# An Antibody Interface on a CheY-like Receiver Domain, Read One Edit at a Time

The target is a CheY-like receiver domain-containing protein from Belliella, with this sequence: MNFEILIIDDDTSVLYYHEMMVIESGLSLHPKCFNNPTIALEYLNSNQDKSTEFLIFLDLNMPKMSGWEFLERLRKLDLDIFYKVVIVTSSLSQNDKIKSQNYSEIEGFWEKPLTVENCLSFLEKL

The starting design is an antibody Fv, with H: for the heavy chain and L: for the light chain, each numbered sequentially from its first residue: VH: EVQLQESGAELMKPGASVKISCKATGYDFTFNLIEWIKQRPGHSLEWIGEILLRRGLTYYNEKVKGKVTFTADASSNTAYMQLSSLTSEDSAVYYCARRVSGEFYWGQGTTLTVSS VL: DIELTQSPATLSVTPGDSVSLSCRASQSIFGYLHWYQQKSHESPRLLIKYASILDSGIPSRFSGSGSGTDFTLSINSVETEDFGVYFCQQDFSAPLTFGGGTKLDIK

Here is the predicted structure of the unmutated complex.
């Protein structure tokens, strides 16, 4: 089973910071960063590899497509992939936390920034 | 301001092994992903692979499996590349580089000459 | 593996000319392309990261553009210190790969 890390956030500075945390932790040496969630969907659609599990660090508050809309579009595509999602957001919204519980694919709900310690917690579960 | 210092030039005989070092020094030690790249005269750059210095995690280009071994000494911030069973095709400049995100910041290179 | 094809292989110009160097990827690499300059007997130096972002300390006469499969490095008013070889590199997918280079020569 191969693992691939995606980081989706419209803020380029946050993307680079989160990329650094993923690499430093050893979770992945080659995470894929997307500042456009539509392009991330295109990537997933074009890379339906049954031997790969995707771990997606997903921002909620993106201007043209929210993280929730991203998740709904990903579900509707019904891709032949294995994936898990971790929400990484600046929002402390209780409504978002409650809403996240309706998504079985969400493995975590964390406040920005993503840290090395957060990434290490997933490395331990492998 | 991370700086990379590679070991000096090597003259080796066919069949031998050599170990090239790459020491990272400077202010920023939060991230030490070291890349290795080969450049033969008149050829393009060839990515050999990488090591995450602090954790010793490695990734090799499939084309160099069995030829190359990466190791690291985190206490001295030094990465090593060992080349085995040397042939004349191994004669090249070998660079180490620090990868920040996807871009490289290069050391000065180590010239390896394999001659009978 | 993702192949990067650079053209032209050699470009001969006079200082003051403006030039464009091409790098084409065998598949979409989105914006994950970097440009390096290598002068004779020196290690490569990063010029542009992520297709269009100048690295710190790089003169503004250098610029980059493109996305997907087609990328361009432009030098506005070439100076004598700009002669050398220019390489593109992708980091979208391992193995990381380099183009064959474009040699920028004095005419």
């Amino acid at each position: 089973m191969n693992f691939e890390i995606l980081i989706i956030d419209d803020d380029t500075s946050v993307l680079y910071y989160h990329e650094m945390m993923v690499i430093e932790s050893g979770l992945s040496l080659h995470p894929k960063c997307f500042n456009n969630p539509t392009i991330a969907l295109e990537y997933l659609n074009s890379n339906q590899d049954k031997s790969t599990e995707f771990l997606i660090f997903l921002d909620l508050n993106m201007p043209k497509m929210s993280g929730w809309e991203f998740l709904e579009r990903l579900r509707k595509l019904d891709l032949d992939i294995f994936y898990k999602v971790v929400i990484v957001t600046s929002s402390l919204s209780q409504n978002d936390k409650i809403k996240s519980q309706n998504y079985s694919e969400i493995e975590g709900f964390w406040e920005k920034p993503l840290t090395v310690e957060n990434c290490l917690s997933f490395l331990e579960k492998l | 301001e991370v700086q990379l210092q590679e070991s000096g030039a090597e003259l080796m005989k066919p069949g031998a092994s050599v170990k090239i070092s790459c020491k990272a020094t400077g202010y920023d030690f939060t991230f030490n992903l070291i890349e290795w790249i080969k450049q033969r005269p008149g050829h393009s750059l060839e990515w050999i692979g990488e090591i995450l210095l602090r954790r010793g995690l490695t990734y090799y280009n499939e084309k160099v499996k069995g030829k190359v071994t990466f190791t690291a000494d985190a206490s001295s911030n030094t990465a090593y590349m060992q080349l085995s069973s040397l042939t004349s095709e191994d004669s090249a400049v070998y660079y180490c580089a620090r990868r920040v995100s996807g871009e490289f910041y290069w050391g000065q290179g180590t010239t390896l000459t394999v001659s009978s | 593996d993702i192949e990067l094809t650079q053209s032209p292989a050699t470009l001969s110009v006079t200082p003051g000319d403006s030039v464009s160097l091409s790098c084409r990827a065998s598949q979409s690499i989105f914006g994950y392309l970097h440009w390096y300059q290598q002068k004779s007997h020196e290690s490569p130096r990063l010029l542009i990261k992520y297709a269009s972002i100048l690295d710190s300390g790089i003169p503004s006469r250098f610029s980059g553009s493109g996305s997907g499969t087609d990328f361009t490095l432009s030098i506005n008013s070439v100076e004598t210190e700009d002669f050398g070889v220019y390489f593109c590199q992708q980091d979208f997918s391992a193995p990381l790969t380099f183009g064959g280079g474009t040699k920028l020569d004095i005419k």

Structures, contacts and binding outcomes here are all computed; no measured affinity supports any of them.

## Loop H3, beside E19

Problem: H:S101 sits in CDR-H3 and hydrogen-bonds to the target's E19. The edit is H: S to H at position 101. What might a larger, aromatic and still polar side chain do in that spot?

Solution: This mutant is expected to be a stronger binder, and it becomes the template. H:H101 keeps the hydrogen bond to E19 and also rests against the target's Y16 and M20. A likely reason is that histidine adds contact area without giving up polarity.

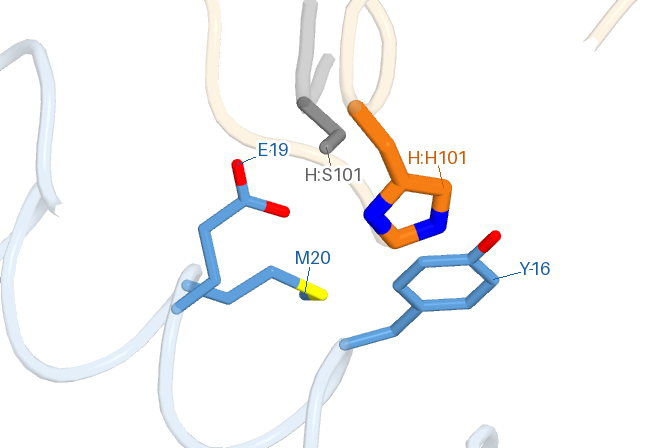
H: S to H at position 101, with the old side chain in gray, the new one in orange and the target's Y16, E19 and M20 in blue. Throughout, dashed lines are the polar contacts of just the one model drawn; the discussion ignores those that don't recur across predictions.

Problem: Now three edits arrive together: H: H to F at position 101, L: F to S at position 30, and L: Y to F at position 32. In the template, H:H101 touches Y16 and M20 and hydrogen-bonds to E19. In CDR-L1, L:F30 leans on the target's I39, and the side chain of L:Y32 hydrogen-bonds to the backbone of C33. Does the interface tolerate all three?

Solution: Much weaker binding is expected, so the template stands. The model gives no trustworthy placement for this mutant, which leaves its new contacts unreadable. Phenylalanine's side chain cannot hydrogen-bond, so the polar contacts at H:101 and L:32 were probably lost, but the trial cannot say which edit costs most.

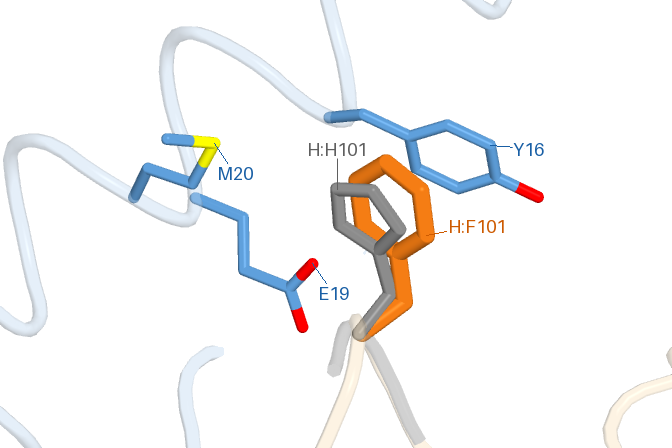
H: H to F at position 101, laid onto the earlier design's pose, with the target's Y16, E19 and M20.

## Loops H1 and H2, and the light chain's edge

Problem: H:F31, in CDR-H1, lies against the target's M20 and E24. H:L57, in CDR-H2, touches G26. L:G31, in CDR-L1, has no steady contact. The edits are H: F to Y at position 31, H: L to I at position 57, and L: G to E at position 31. What does the trio do?

Solution: Here the mutant is expected to be a stronger binder, and all three edits enter the template. H:Y31 touches M20 and I23, H:I57 makes only faint contact with S25, G26 and L29, and L:E31 still meets nothing steadily. H:H101 loses its contact with M20. The contacts do not clearly explain the gain, and no single edit can claim it yet.

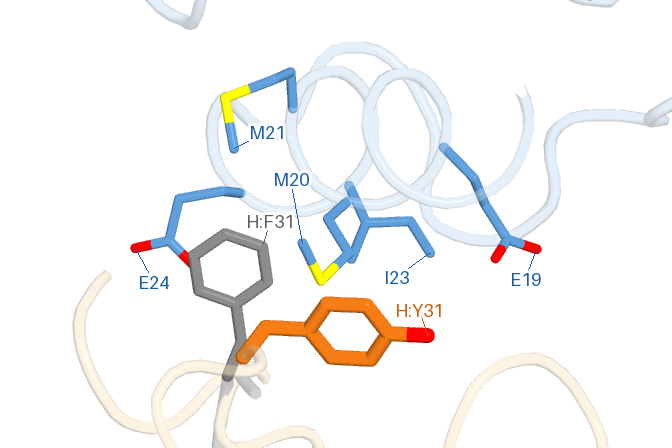
H: F to Y at position 31, with the target's E19, M20, M21, I23 and E24.

Problem: L:F92, in CDR-L3, covers the target's K32, F34 and Y43, and its backbone hydrogen-bonds to K32. The edit there is L: F to V at position 92. With it come L: Y to F at position 32, which removes the side chain bonded to C33's backbone, and H: L to I at position 53, where the leucine has no steady contact. Does the light chain's grip survive?

Solution: The mutant is expected to bind about as well as the template, which stays unchanged. L:V92 keeps the backbone hydrogen bond to K32 but loses its side-chain contacts, while L:F32 turns to the target's F34. H:I53 still touches nothing steadily. One possible reading is that the new aromatic contact with F34 offsets part of what L:92 gives up.

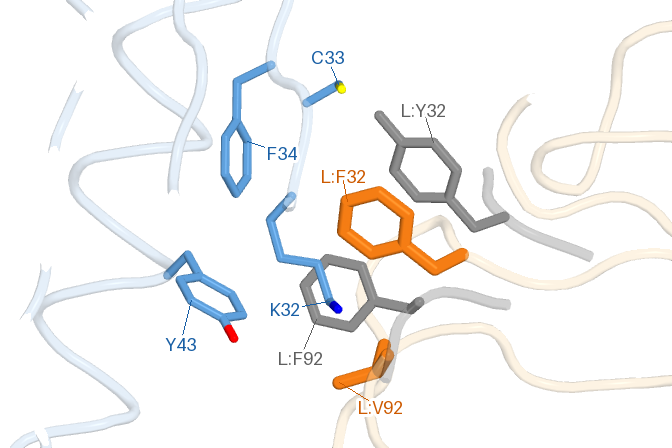
L: F to V at position 92 and L: Y to F at position 32, with the target's K32, C33, F34 and Y43.

Problem: Three changes of shape or polarity follow: H: L to I at position 33, L: F to M at position 92, and L: A to N at position 94. H:L33, in CDR-H1, rests on the target's L29. L:F92 plays the role just described, and L:A94 sits against H30. Can near neighbors in size stand in?

Solution: Not in this combination: the mutant is expected to be a much weaker binder, and the template holds. Yet L:M92 keeps its backbone hydrogen bond and its contacts with K32 and Y43, and L:N94 still meets H30. H:I33 shifts from L29 to I23. That shift may matter, since a branched side chain fills space differently, but the edits are not separated.

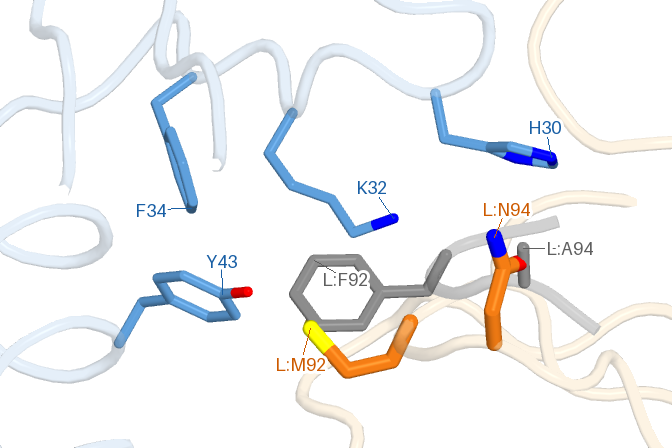
L: F to M at position 92 and L: A to N at position 94, with the target's H30, K32, F34 and Y43.

Problem: What if the same leucine becomes aromatic? The edits are H: L to F at position 33, H: R to Y at position 54, and L: F to M at position 30. H:L33 touches L29, H:R54 in CDR-H2 forms a salt bridge with the target's E24, and L:F30 lies on I39.

Solution: A much weaker binder is expected, and the template does not move. No reliable pose emerges, so the new contacts stay unknown. Tyrosine carries no positive charge to pair with E24, which may contribute, though the other two edits could matter as much.

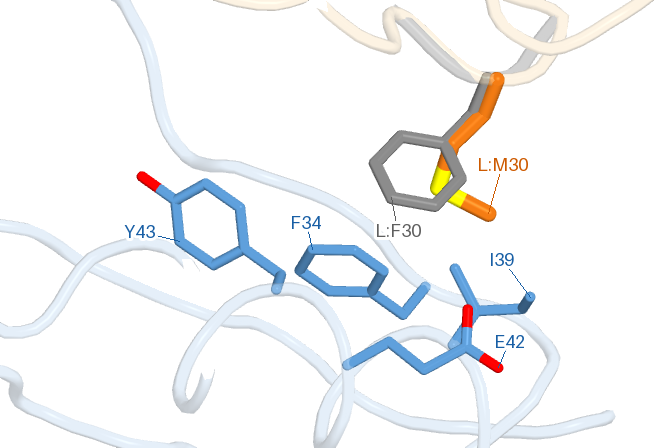
L: F to M at position 30, laid onto the earlier design's pose, with the target's F34, I39, E42 and Y43.

## Loop L3 at K32, and a distant spot in H1

Problem: L: F to V at position 92 now comes alone. The phenylalanine still covers K32, F34 and Y43, with its backbone hydrogen-bonded to K32. How does the edit fare without companions?

Solution: On its own it is expected to make a weaker binder, so the template keeps L:F92. L:V92 has only slight contact with K32 and Y43, and the backbone hydrogen bond is gone. The probable cause is size: valine is smaller than phenylalanine and covers less of the target.

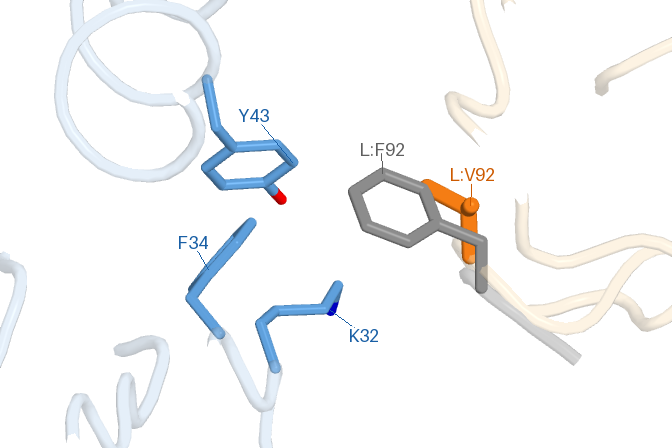
L: F to V at position 92, with the target's K32, F34 and Y43.

Problem: H:D28 is in CDR-H1 but has no steady contact with the target. The edit is H: D to T at position 28. Can a residue that touches nothing still matter?

Solution: The prediction says yes: the mutant is expected to be a stronger binder and becomes the template. H:T28 has no steady contact either, although H:H101 regains M20. Direct contacts do not explain the gain. Removing a negative charge may suit a surface that carries E19 and E24, but that is only an inference.

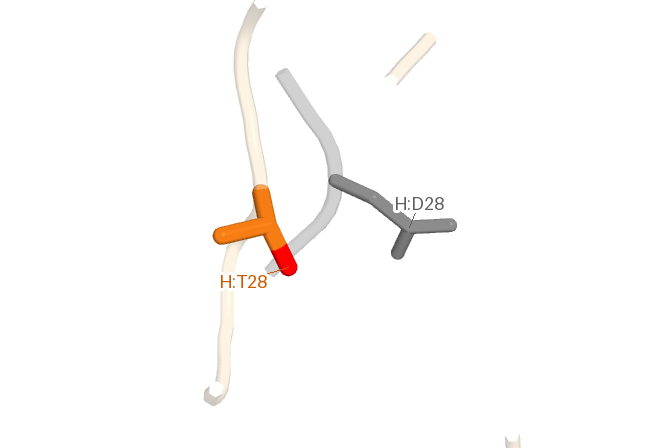
H: D to T at position 28, with no target residue close enough to be drawn.

Problem: L:S93, next to L:F92 in CDR-L3, only grazes the target's K32. The edit is L: S to N at position 93, a longer polar side chain. Is there something to win from that lysine?

Solution: Little changes: this mutant is expected to be about as strong a binder as the template, which is kept. L:N93 does gain a hydrogen bond to K32. Perhaps the new bond merely replaces contacts with water, which would leave little net benefit.

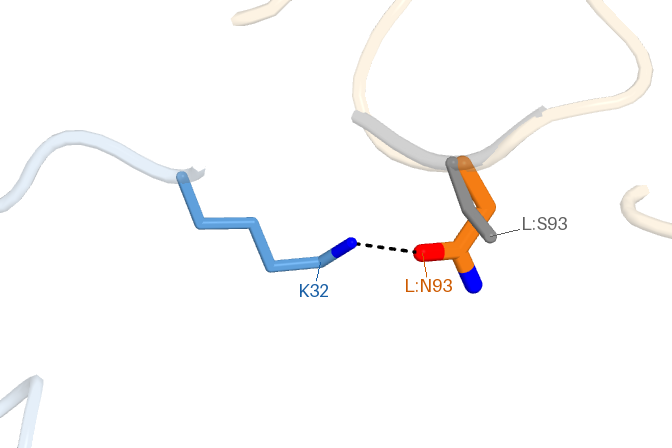
L: S to N at position 93, with the target's K32.

Problem: The template now carries H:T28. Does that alter the answer for L: F to V at position 92? The phenylalanine here touches K32 and Y43 and keeps its backbone hydrogen bond to K32.

Solution: Again the mutant is expected to be a weaker binder, and L:F92 remains in the template. L:V92 makes only slight contact with K32 and Y43 and loses the hydrogen bond. Elsewhere H:H101 leaves M20 and L:Y50 leaves Y16, while H:L52 and H:I57 gain contacts. The smaller side chain is still the simplest explanation.

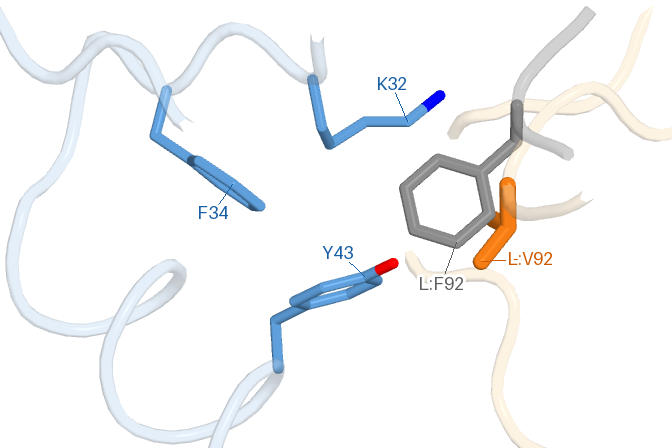
L: F to V at position 92, with the target's K32, F34 and Y43.

## H1 against the helix, H3 against the loop

Problem: Three side chains are trimmed at once: H: Y to F at position 31, H: R to G at position 54, and L: F to A at position 92. H:Y31 touches the target's M20, I23 and E24. H:R54 no longer has a steady contact, and L:F92 holds K32 and Y43. How much can be cut?

Solution: Far too much is lost, by prediction: a much weaker binder is expected, and the template stays. H:F31 keeps all three of its contacts, and H:G54 has none, as before. L:A92 is left with faint contact to K32 and Y43. The small alanine is a plausible contributor, but the edits cannot be separated here.

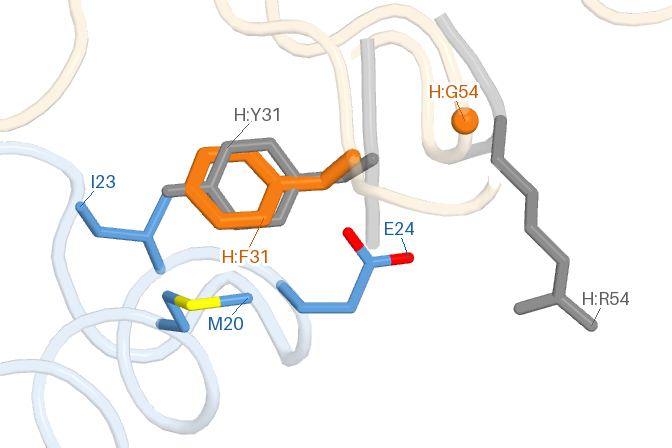
H: Y to F at position 31 and H: R to G at position 54, with the target's M20, I23 and E24.

Problem: Take H: Y to F at position 31 by itself. The tyrosine touches M20, I23 and E24, and the edit removes only a hydroxyl. Is that group worth keeping?

Solution: It appears so, since the mutant is expected to be a weaker binder and the template retains H:Y31. H:F31 keeps M20 but loses I23 and E24. The hydroxyl's polarity probably suits the edge near E24, although the template shows no hydrogen bond from it.

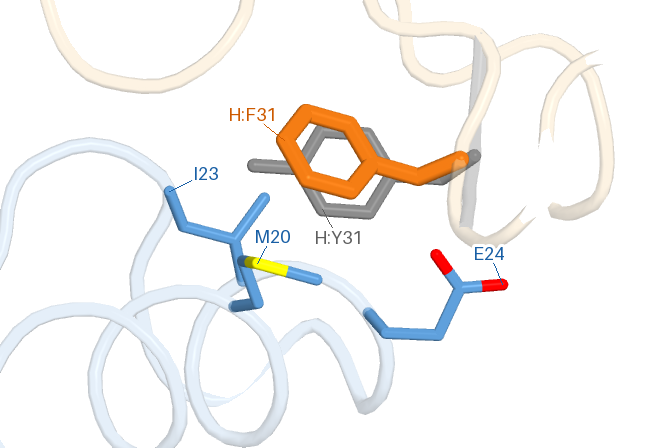
H: Y to F at position 31, with the target's M20, I23 and E24.

Problem: In CDR-H3, the side chain of H:R99 hydrogen-bonds to the backbone of the target's L29. The edit is H: R to K at position 99. Is a positive charge all this position needs?

Solution: Evidently not, in the model: a much weaker binder is expected, and the arginine stays in the template. H:K99 hydrogen-bonds to H30 instead of L29's backbone. Since the charge is conserved, arginine's larger polar group is the likely difference.

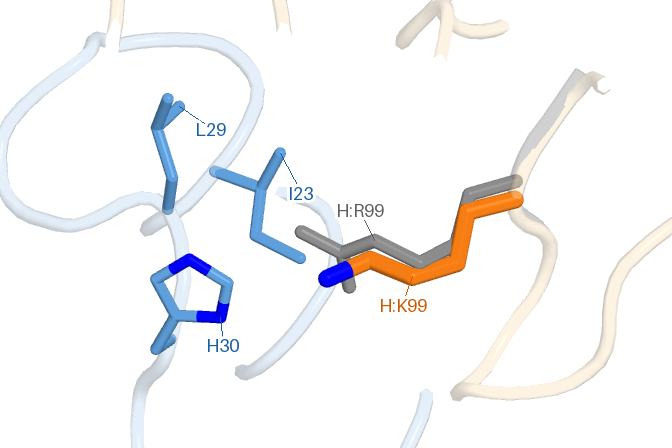
H: R to K at position 99, with the target's I23, L29 and H30.

Problem: The next edits are H: Y to M at position 31, H: E to Q at position 50, and L: L to F at position 96. H:Y31 touches M20, I23 and E24. H:E50, in CDR-H2, touches L29 and H30 and hydrogen-bonds to H30, which L:L96 of CDR-L3 also meets. Which contacts persist?

Solution: The mutant is expected to be a much weaker binder, so the template is unchanged. H:Q50 and L:F96 keep their recorded contacts, but H:M31 has no steady one. Losing the aromatic ring at H:31 may therefore weigh heavily, though the loss of charge at H:50 cannot be excluded.

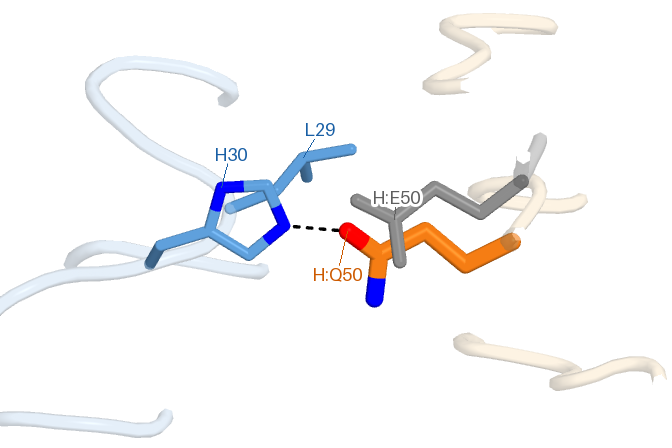
H: E to Q at position 50, with the target's L29 and H30.

## Back to H3, then the center of H2

Problem: Position 101 returns, with H: H to F there, L: D to T at position 91, and L: F to A at position 92. H:H101 touches Y16, E19 and M20 and hydrogen-bonds to E19. L:D91 has no steady contact, and L:F92 holds K32 and Y43. Can a purely greasy ring replace histidine?

Solution: The prediction is a weaker binder, and the template keeps its histidine. H:F101 touches only Y16. L:A92 retains its backbone hydrogen bond to K32 but not its side-chain contacts, and L:T91 remains without a steady contact. Phenylalanine cannot replace the hydrogen bond to E19, a likely part of the cost.

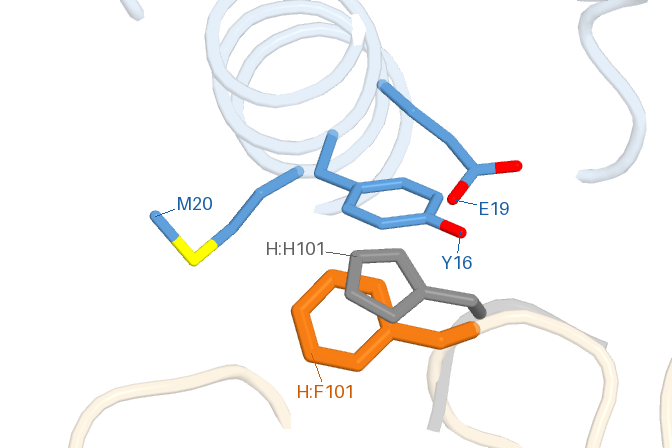
H: H to F at position 101, with the target's Y16, E19 and M20.

Problem: Would a bigger ring serve better? The edits are H: H to W at position 101, H: T to R at position 30, and H: R to N at position 55. H:T30 touches M20. The side chain of H:R55 hydrogen-bonds to E24's backbone and lies on S25, while H:H101 keeps the contacts just listed.

Solution: Much weaker binding is expected, and the template survives. H:W101 meets only Y16, H:R30 has a faint hold on M20 and E24, and H:N55 has little more than a trace of contact with S25. Asparagine is shorter than arginine, which may explain the lost bond to E24, but the three effects remain mixed.

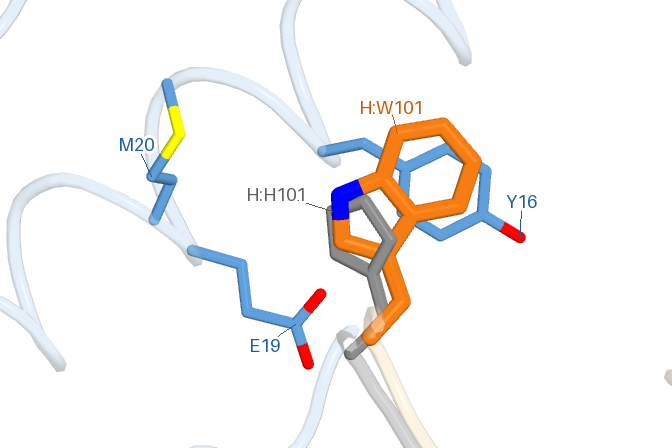
H: H to W at position 101, with the target's Y16, E19 and M20.

Problem: H:L52, in CDR-H2, lies against the target's E24 and L29. The edit is H: L to N at position 52. Might a polar side chain find better partners?

Solution: It finds partners, yet the mutant is expected to be a much weaker binder, and the template remains. H:N52 hydrogen-bonds to I23's backbone, while H:Y31 gains a hydrogen bond to E19 and H:N32 one to E24. The contact with L29 is gone, and the lost greasy contact probably outweighs the added polar ones.

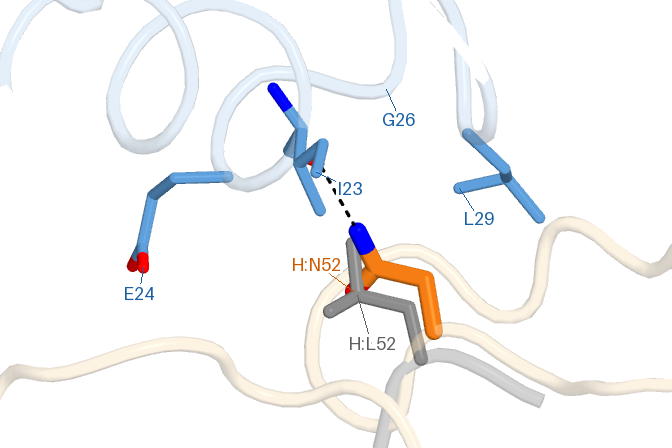
H: L to N at position 52, with the target's I23, E24, G26 and L29.

## What this target wants from a binder

The best design is the last template, carrying H:T28, H:Y31, H:I57, H:H101 and L:E31: VH: EVQLQESGAELMKPGASVKISCKATGYTFTYNLIEWIKQRPGHSLEWIGEILLRRGITYYNEKVKGKVTFTADASSNTAYMQLSSLTSEDSAVYYCARRVHGEFYWGQGTTLTVSS VL: DIELTQSPATLSVTPGDSVSLSCRASQSIFEYLHWYQQKSHESPRLLIKYASILDSGIPSRFSGSGSGTDFTLSINSVETEDFGVYFCQQDFSAPLTFGGGTKLDIK

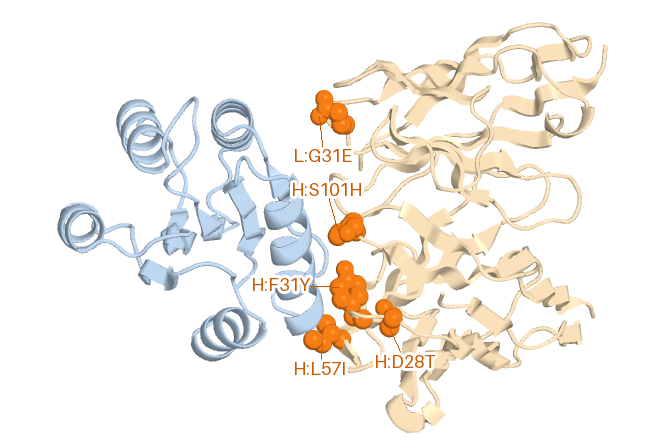
The whole final complex, with the target in pale blue, the binder in pale orange and the side chains that differ from the start as orange spheres.

It is expected to be a much stronger binder than the starting design, though its modelled interface is only moderately certain.

The predictions favor a polar aromatic residue at H:101, where histidine can meet Y16, E19 and M20 together. Serine is smaller, and phenylalanine and tryptophan appear only in weaker mixed mutants. At H:31 they favor tyrosine: removing its hydroxyl alone is expected to weaken binding.

Around the target's L29, they favor arginine at H:99 and a greasy leucine at H:52. Lysine at the first and asparagine at the second are each expected to be costly alone, even where new hydrogen bonds form. Near K32 and Y43, a large aromatic at L:92 is preferred. Valine alone is expected to be weaker in two templates, although it was tolerated alongside changes at H:53 and L:32.

Away from direct contact, threonine is favored over aspartate at H:28, so an unneeded negative charge there is best avoided. L:93 looks permissive, with serine and asparagine about equal.

Other lessons stay open. H:33, H:50, H:55, L:30, L:94 and L:96 changed only in weaker combinations, so keeping their residues is the cautious choice, not a demonstrated need. H:I57 and L:E31 arrived with H:Y31, and their own shares are unknown.